Q: What is the target, and where does the binder sit on it?

A: It is a cytoplasmic protein, or possibly one domain of it. The site spans helices, strands and loops, and mixes aromatic side chains with acidic residues and lysines. All structures and binding outcomes here are computed, not measured.

Q: The target sequence is: MSINKRWLTFVLSDDGSFDELIIKIELAFKHKLICIDDEGRYIASADLDEFSINVIDKVDRLSKLLCDEDYTLKITIYSEEYFNDEFEEYIKKILHKNGIQWKRCVWTPDKLAC

The starting binder is an antibody Fv, numbered sequentially along each chain: VH: QVQLQESGPGLVKPSETLSLTCTVSGFNVSKSILHWVRQAPGKGLEWLGVIYPQYPPLYNTPFTSRLTISVDTSKNQFSLKLSSVTAADTAVYYCARQTILDEFHWGQGTLVTVSS VL: EIVLTQSPDFQSVTPKEKVTITCRASQSVDDDLHWYQQKPDQSPKLLIKHAKTLDSGIPSRFSGSGSGTDFTLTINSLEAEDAATYYCQQTDDDRLTFGQGTKLEIK

Backbone model:
């Protein structure tokens, strides 16, 4: 059976460098991140047992027309059992405990397509 | 589906090294937070140490000089070595997996007796 | 090191009674406190995670409360199968600690 992916995405309000943010995220999730250059944008990633994380730089060095204002933390879940308030609140707790501030978060998709 | 099983010698002589292996199924040791915990007969639970993915182990302070926790990713196993054992190290030894959400999955435990 | 102190160490209780077990942490652990049940010759079994959340399959007579430093496990209407030793555990620090345990006996 196919696994339905969902993303819990945080728009971060961290004012530090991308490297400093990576260190915070590594401490928060207790896992080293591997940084790659994705066509001019750095993405730092880890694949944990239960979900994966991506930290996305706000600067696109190849396309100056599409710069984000803020860093993004994207959490990918592979099971509907984590699509709930308990998981979301626990992630928020981890971020808060490690001094990682965020403006908003959103699930994508927030409803299954029929 | 997640299972952990401890294995190793049940009897170890004083001054020798206690060596245990945890064999797991349903998850990858390379991506997991892994603990060893022990319980002396009639006593409480005593945390020994943890290993996080790609980080060196963190040990309980009294065991820092004697304890080694390691991971074998090719066999999907992790292990404990405790050197210079005495009768005080007689205990049931548990391996455990901790999810990032603090869900703990325990092995059945294995009794190790330190005796001459 | 975060020290967890449970009370009482031991309690003999009658079935159907309410039982309260406390756990006090030497510093704040927020809600990163968990309760385990252990029966003789068995591995510990998770009852309550993050102070208040019942683990899957745990009877509703078990409940948890508290945050910070003071935590309580409650068993409403005790059953004979609840005779066991109960431990609190904190995961706020990477160096985990357990309470010393509370043994419950029936009668």
């Amino acid at each position: 059976m196919s696994i339905n992916k969902r993303w819990l995405t945080f728009v971060l309000s961290d004012d530090g460098s991308f490297d400093e943010l990576i260190i915070k995220i590594e401490l928060a999730f207790k896992h080293k991140l591997i940084c790659i250059d994705d066509e001019g944008r750095y993405i730092a990633s880890a694949d944990l047992d239960e979900f994966s994380i991506n930290v996305i730089d706000k600067v696109d060095r190849l396309s100056k027309l599409l710069c984000d204002e803020d860093y993004t933390l994207k959490i990918t879940i592979y099971s509907e059992e984590y699509f709930n308030d308990e998981f979301e609140e626990y992630i928020k707790k981890i971020l808060h405990k490690n001094g990682i501030q965020w403006k908003r978060c959103v699930w994508t998709p927030d409803k299954l397509a029929c | 589906q997640v299972q952990l099983q401890e294995s190793g010698p049940g009897l170890v002589k004083p001054s020798e090294t206690l060596s245990l292996t945890c064999t797991v199924s349903g998850f990858n040791v390379s991506k997991s937070i892994l603990h060893w915990v022990r319980q002396a007969p009639g006593k409480g639970l005593e945390w020994l140490g943890v290993i996080y993915p790609q980080y060196p182990p963190l040990y309980n302070t009294p065991f820092t000089s004697r304890l080694t926790i390691s991971v074998d990713t090719s066999k999907n196993q992790f292990s404990l070595k405790l050197s210079s054992v005495t009768a005080a190290d007689t205990a049931v030894y548990y391996c455990a997996r901790q999810t990032i959400l603090d869900e703990f999955h325990w092995g059945q435990g294995t009794l190790v007796t330190v005796s001459s | 090191e975060i020290v967890l102190t449970q009370s009482p160490d031991f309690q003999s209780v009658t079935p159907k009674e309410k039982v309260t077990i406390t756990c006090r942490a030497s510093q704040s652990v927020d809600d990163d406190l968990h309760w385990y049940q252990q029966k003789p010759d068995q591995s510990p079994k998770l009852l309550i995670k993050h102070a208040k959340t019942l683990d899957s399959g745990i009877p509703s007579r078990f409940s948890g409360s508290g945050s910070g430093t003071d935590f309580t496990l409650t068993i409403n209407s005790l059953e004979a199968e609840d005779a066991a030793t109960y431990y609190c555990q904190q995961t706020d620090d990477d160096r985990l600690t357990f309470g010393q345990g509370t043994k419950l006996e029936i009668k």

Is heavy Asn28→Thr/Gln54→Thr a favourable change for binding?

A: It is predicted to be neutral, so the starting design remains the baseline. Heavy position 28, in CDR-H1, only grazes target Asp49 with either residue. In CDR-H2, heavy Thr54 keeps the contact with target Lys32 and adds a hydrogen bond to its backbone, but heavy Ser32 loses one to target Asp49. These may cancel out.

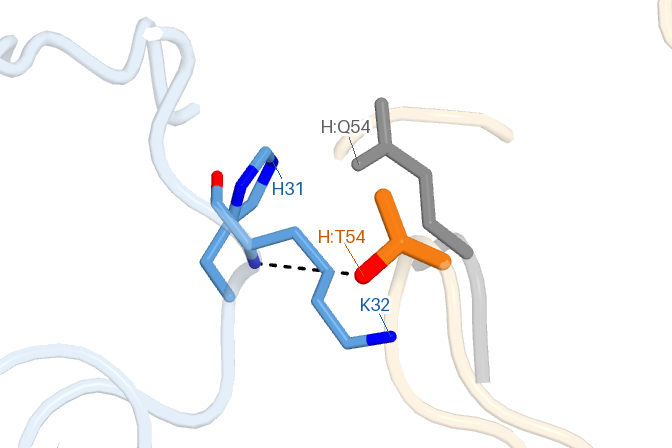
Heavy Gln54→Thr beside target His31 and Lys32, with the old side chain gray, the new one orange and target residues blue. These views use one predicted model apiece and draw its polar contacts as dashes; some don't hold up in repeat predictions, and the text doesn't count them.

Q: Would heavy Ile33→Arg/Gln54→Thr/Leu101→Tyr be a step backward?

A: No, it is a predicted step forward and becomes the baseline. Heavy Ile33 in CDR-H1 has no lasting target contact, whereas arginine hydrogen-bonds to the backbone of target Phe29 and lies against target Lys30, despite their like charges. Heavy Thr54 touches target His31 and Lys32, bonding to the latter's backbone. In CDR-H3, heavy Leu101 meets target Tyr82, Phe87 and Tyr90, while tyrosine meets target Glu86 and Tyr90. Heavy Asp102 and light His50 both let go of target Tyr90. The new backbone bonds may outweigh those losses, but no single substitution can take the credit.

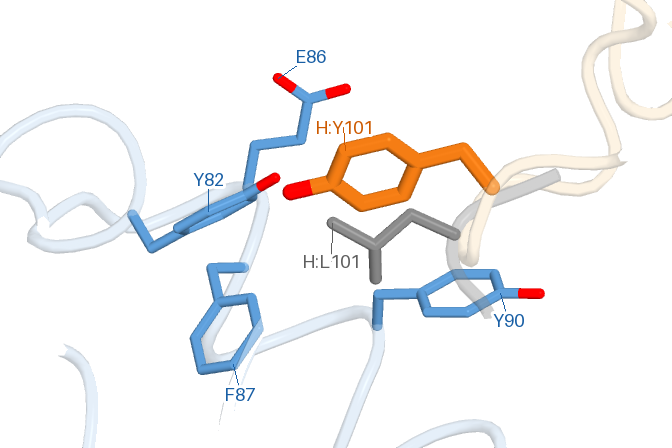
Heavy Leu101→Tyr with target Tyr82, Glu86, Phe87 and Tyr90.

Q: True or false: heavy Asn28→Thr/Ile100→Val would boost affinity.

A: False; predicted affinity stays level, and the baseline stands. Heavy Thr28 gains a backbone hydrogen bond with target Asp49. In CDR-H3, heavy Val100 keeps isoleucine's backbone hydrogen bonds to target Glu50 and Tyr90 and still rests against target Glu50 and Phe51, trading contact with target Phe87 for Tyr90. A smaller branched hydrophobe seems tolerable in this pairing.

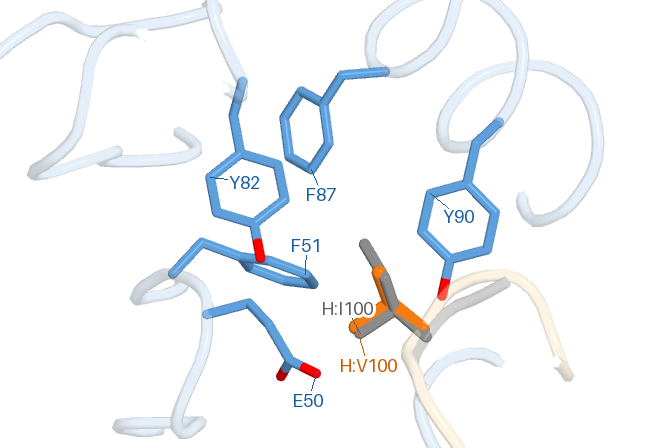
Heavy Ile100→Val with target Glu50, Phe51, Tyr82, Phe87 and Tyr90.

Q: Does heavy Ser32→Tyr/Tyr52→Gln/Tyr101→Ile push affinity up or down?

A: Down, in the prediction. Heavy Tyr32 presses on target Asp49 and hydrogen-bonds to target Glu50, but heavy Arg97 loses its salt bridge to that aspartate. In CDR-H2, heavy Gln52 gives up tyrosine's contact with target Lys30. Heavy Ile101 keeps target Tyr90 and exchanges target Glu86 for Tyr82. The lost ring contact and salt bridge are plausible costs, though they cannot be separated here.

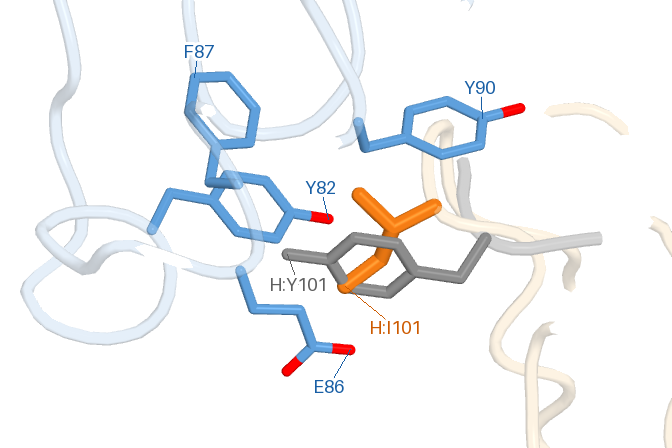
Heavy Tyr101→Ile with target Tyr82, Glu86, Phe87 and Tyr90.

Q: Is the heavy Lys31→Asn/Ile100→Val mutant worse at binding than the baseline?

A: Yes, it is predicted to be far worse. In CDR-H1, heavy Asn31 keeps lysine's contacts with target Leu48 and Asp49 and adds a bond between its backbone and the aspartate's. Heavy Val100 behaves as before. The contacts do not explain so large a drop, though valine's earlier tolerance casts suspicion on losing the lysine.

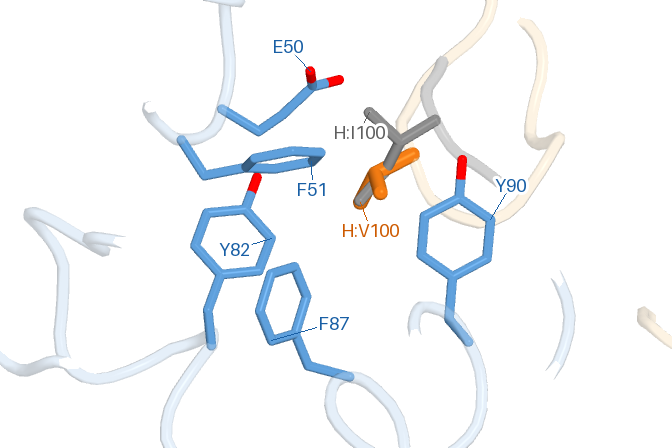
Heavy Ile100→Val among target Glu50, Phe51, Tyr82, Phe87 and Tyr90.

Q: Does heavy Pro53→Ser leave binding unchanged?

A: No, modelled binding falls sharply. This CDR-H2 proline rests on target His31, while serine finds no stable partner, and the binder shifts position. Heavy Arg97 picks up target Glu81 and Tyr82, but heavy Lys31, Tyr52 and Thr54 lose target Leu48, Lys30 and His31, respectively. Proline's rigid ring probably holds the loop in a shape that fits the site.

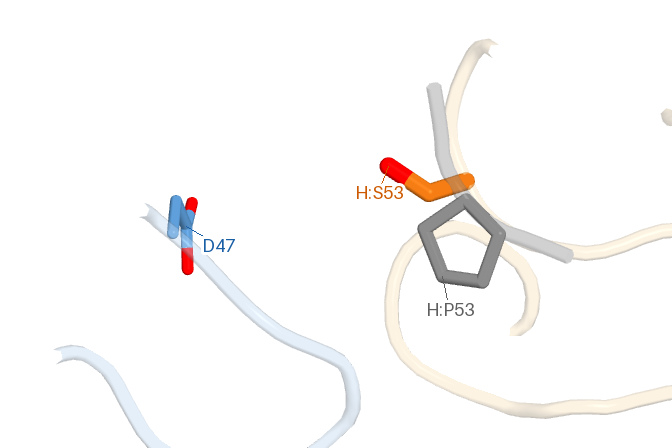
Heavy Pro53→Ser with target Asp47, the old binder laid onto the new pose.

Q: Is heavy Lys31→Asn favourable on its own?

A: No, it is computed to be unfavourable, though less so than with heavy Val100. Asparagine again keeps target Leu48 and Asp49 and adds the backbone bond, so charge is the likelier cause. Lysine suits this acidic stretch, and in the starting design it forms a salt bridge with target Asp47.

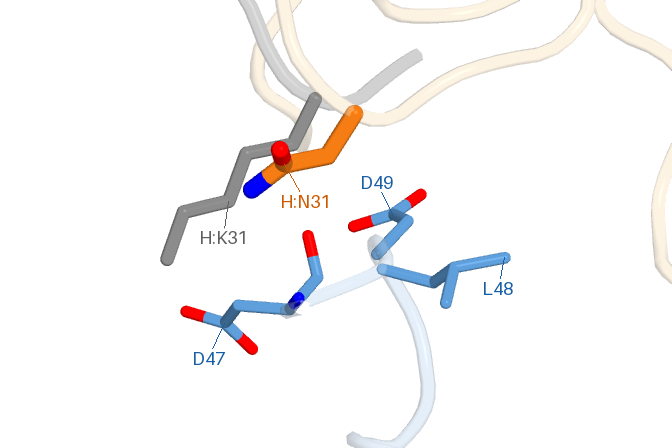
Heavy Lys31→Asn with target Asp47, Leu48 and Asp49.

Q: Would heavy Ile100→Lys set the binder back?

A: Yes, predicted binding worsens greatly. Isoleucine nestles against target Glu50, Phe51 and Phe87. The mutant cannot be placed reliably on the target, so its contacts are unknown, but burying a charge among aromatic rings is probably costly.

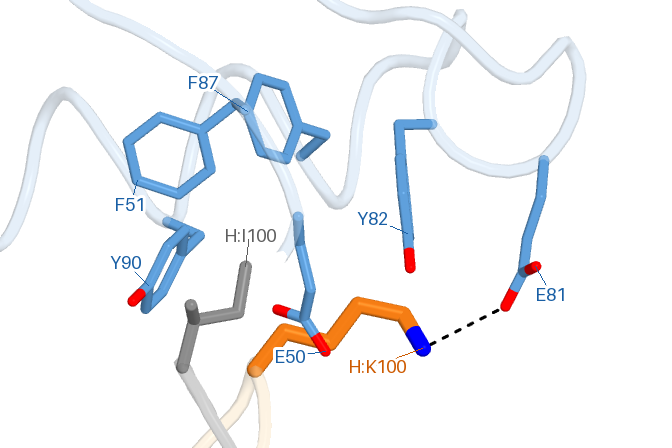
Heavy Ile100→Lys with target Glu50, Phe51, Glu81, Tyr82, Phe87 and Tyr90.

Q: True or false: heavy Asn28→His/Arg33→Tyr with light Asp94→Tyr would raise affinity.

A: False; expected affinity drops steeply, and no dependable arrangement of the complex emerges. In the baseline, heavy Asn28 is peripheral, heavy Arg33 bonds to the backbone of target Phe29, and light Asp94 in CDR-L3 forms a salt bridge with target Lys30. Two bulky rings might crowd that lysine while removing its charge partner, but the blame cannot be assigned.

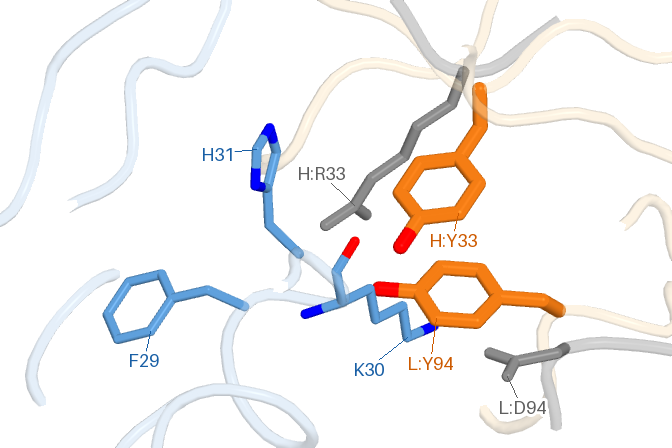
Heavy Arg33→Tyr and light Asp94→Tyr with target Phe29, Lys30 and His31, the mutant laid onto the earlier design's pose.

Q: Which way does heavy Tyr55→Glu move affinity?

A: Down, as modelled. This CDR-H2 tyrosine spans target Lys30, His31 and Lys32, whereas glutamate reaches only the last. An acid might seem suited to these lysines, but no salt bridge appears, and the ring's broad surface seems to matter more.

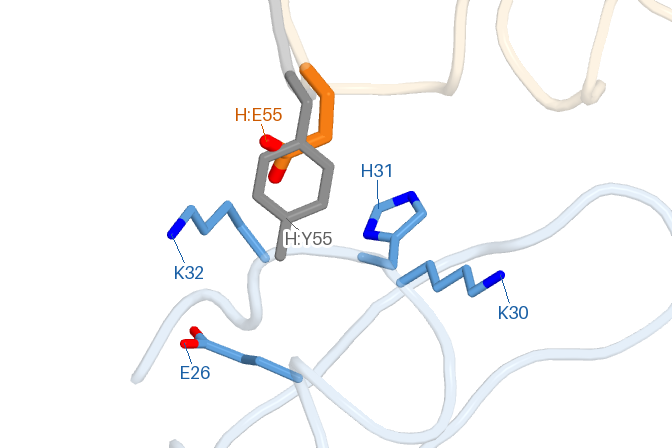
Heavy Tyr55→Glu with target Glu26, Lys30, His31 and Lys32.

Q: Does the heavy Tyr52→Asp mutant bind less well than the baseline?

A: Yes, it is predicted to be worse. Tyrosine lies against target Lys30, which the short aspartate hardly reaches. Glutamine also loses this contact in the earlier combination, suggesting that the lysine is better served here by a ring than by a smaller polar group.

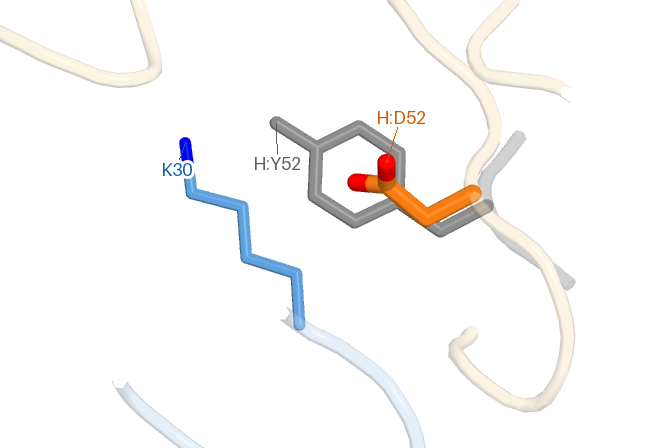
Heavy Tyr52→Asp with target Lys30.

Q: Does binding stay the same with heavy Thr99→Ala?

A: No, computed binding goes up, and this mutant becomes the baseline. Both residues at this CDR-H3 position merely brush target Glu50, but nearby heavy Tyr101 gains a hydrogen bond to the backbone of target Phe87. Removing a branched side chain may let the loop settle more comfortably.

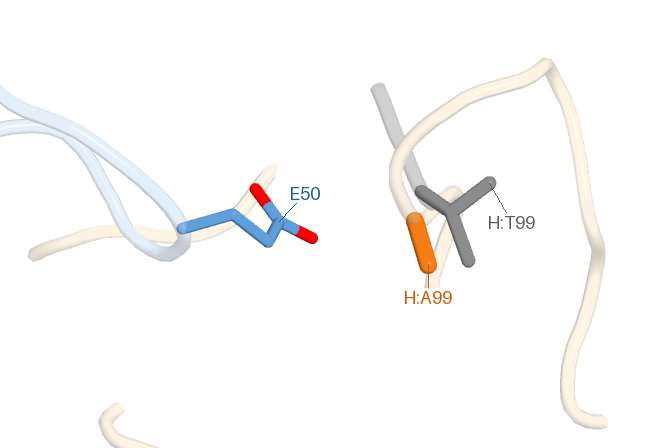
Heavy Thr99→Ala with target Glu50.

Q: Is heavy Leu34→Val a favourable substitution?

A: It is predicted to neither help nor harm, and is not kept. Neither side chain at this CDR-H1 position engages the target consistently, which fits a small effect from exchanging similar hydrophobes.

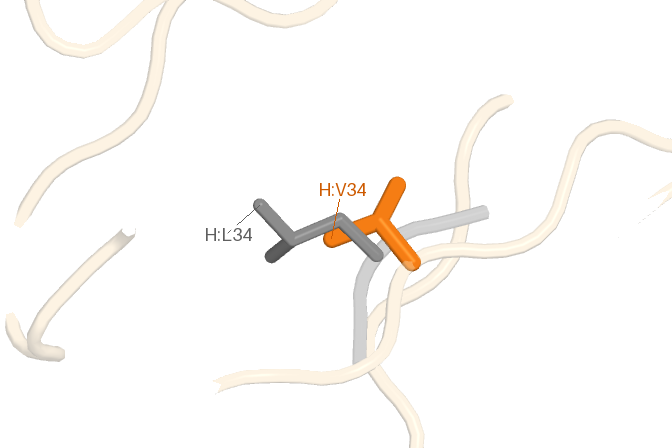
Heavy Leu34→Val, with no target residue close enough to be drawn.

Q: Would heavy Phe27→Leu/Thr54→Val be a step backward?

A: No, the prediction is more like standing still, so the baseline holds. Heavy Leu27 in CDR-H1 gives up only a glancing contact with target Asp49. Heavy Val54 still touches target His31 and Lys32 and bonds to the lysine backbone to backbone, while heavy Tyr55 gains target Leu27. Threonine's hydroxyl therefore appears dispensable.

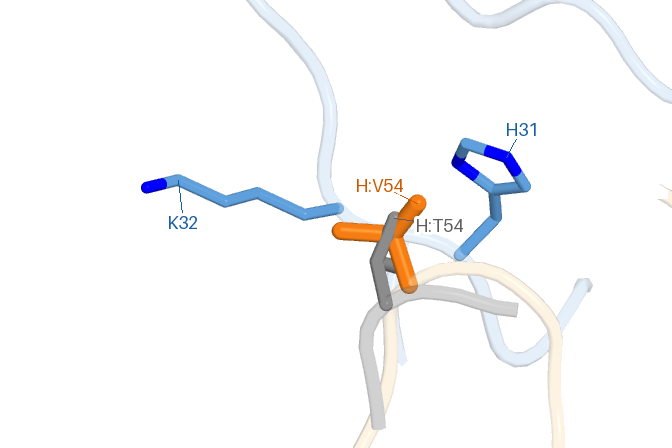
Heavy Thr54→Val with target His31 and Lys32.

Q: True or false: heavy Lys31→Asn/Tyr101→Phe with light Asp92→Tyr would boost affinity.

A: False; predicted affinity goes down. Heavy Asn31 loses this baseline's salt bridge to target Asp47 and its contact with target Leu48. Heavy Phe101 keeps the ring contacts but, lacking a hydroxyl, drops the bond to the backbone of target Phe87. In CDR-L3, light Tyr92 replaces a salt bridge to target Lys97 with packing. Only the asparagine is also seen alone, where it is unfavourable, so the others' share is uncertain.

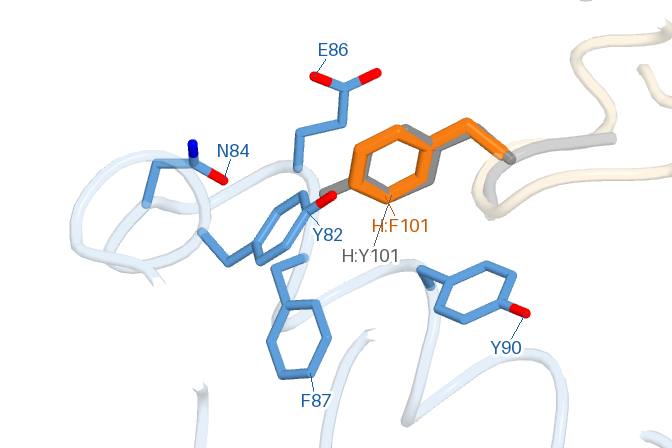
Heavy Tyr101→Phe with target Tyr82, Asn84, Glu86, Phe87 and Tyr90.

Q: Does light Asp55→Leu/Asp92→Pro push affinity up or down?

A: Up, by prediction, making this the new baseline. Light position 55 in CDR-L2 has no persistent target contact either way. Light Pro92 surrenders a salt bridge and a backbone hydrogen bond to target Lys97 and only skims target Lys30. Elsewhere, light Lys49 in the framework regains a salt bridge with target Glu86, and light Asp94 settles against target Lys30, although heavy Arg33's like charge also comes close. Proline may reshape its loop, or removing light Asp55 may free light Lys49, but neither effect is isolated.

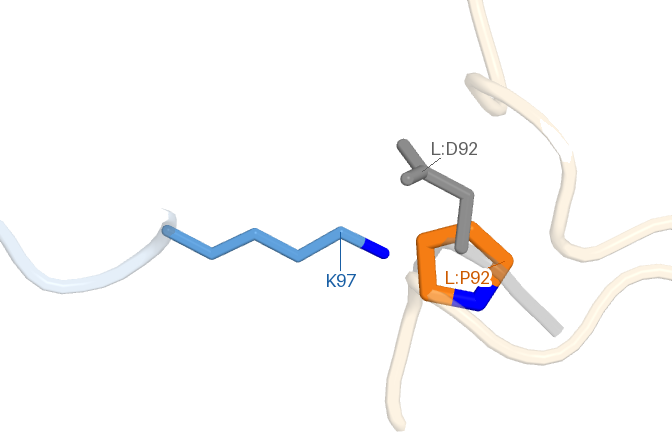
Light Asp92→Pro with target Lys97.

Q: Which design comes out best overall?

A: The one carrying heavy Ile33→Arg/Gln54→Thr/Thr99→Ala/Leu101→Tyr and light Asp55→Leu/Asp92→Pro. It is predicted to bind far better than the start, with a confidently modelled interface.

Its sequence is: VH: QVQLQESGPGLVKPSETLSLTCTVSGFNVSKSRLHWVRQAPGKGLEWLGVIYPTYPPLYNTPFTSRLTISVDTSKNQFSLKLSSVTAADTAVYYCARQAIYDEFHWGQGTLVTVSS VL: EIVLTQSPDFQSVTPKEKVTITCRASQSVDDDLHWYQQKPDQSPKLLIKHAKTLLSGIPSRFSGSGSGTDFTLTINSLEAEDAATYYCQQTPDDRLTFGQGTKLEIK

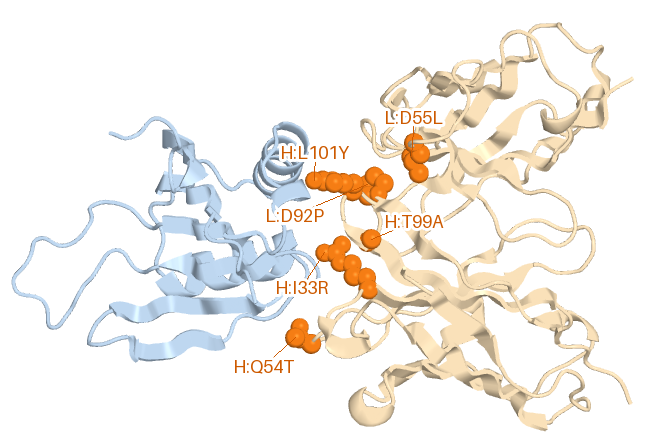
The whole final complex, with the target pale blue, the binder pale orange and side chains that differ from the start as orange spheres.

Q: What does this target want from a binder?

A: The predictions favour a hydrophobic CDR-H3 tip against target Phe51, Tyr82, Phe87 and Tyr90. Heavy Ile100 fills that role, with heavy Tyr101 alongside and a small alanine at heavy position 99. Along target Lys30, His31 and Lys32, they favour the rings of heavy Tyr52 and Tyr55 and the rigidity of heavy Pro53. Heavy Arg33 and Thr54 bond to the target backbone there, though valine seems acceptable in place of the threonine.

Complementary charges surround these contacts. Heavy Lys31 and Arg97 face target Asp47, Asp49 and Glu50, and light Lys49 meets target Glu86. Light Asp31 and Asp32 cover target Lys93 and Lys97, while light Asp94 pairs with target Lys30.

The predictions argue against lysine at heavy position 100, giving up heavy Pro53 or Lys31, and trading the CDR-H2 tyrosines for acids merely because target lysines are near. Yet not every salt bridge needs keeping, since the best design does without the one from light Asp92.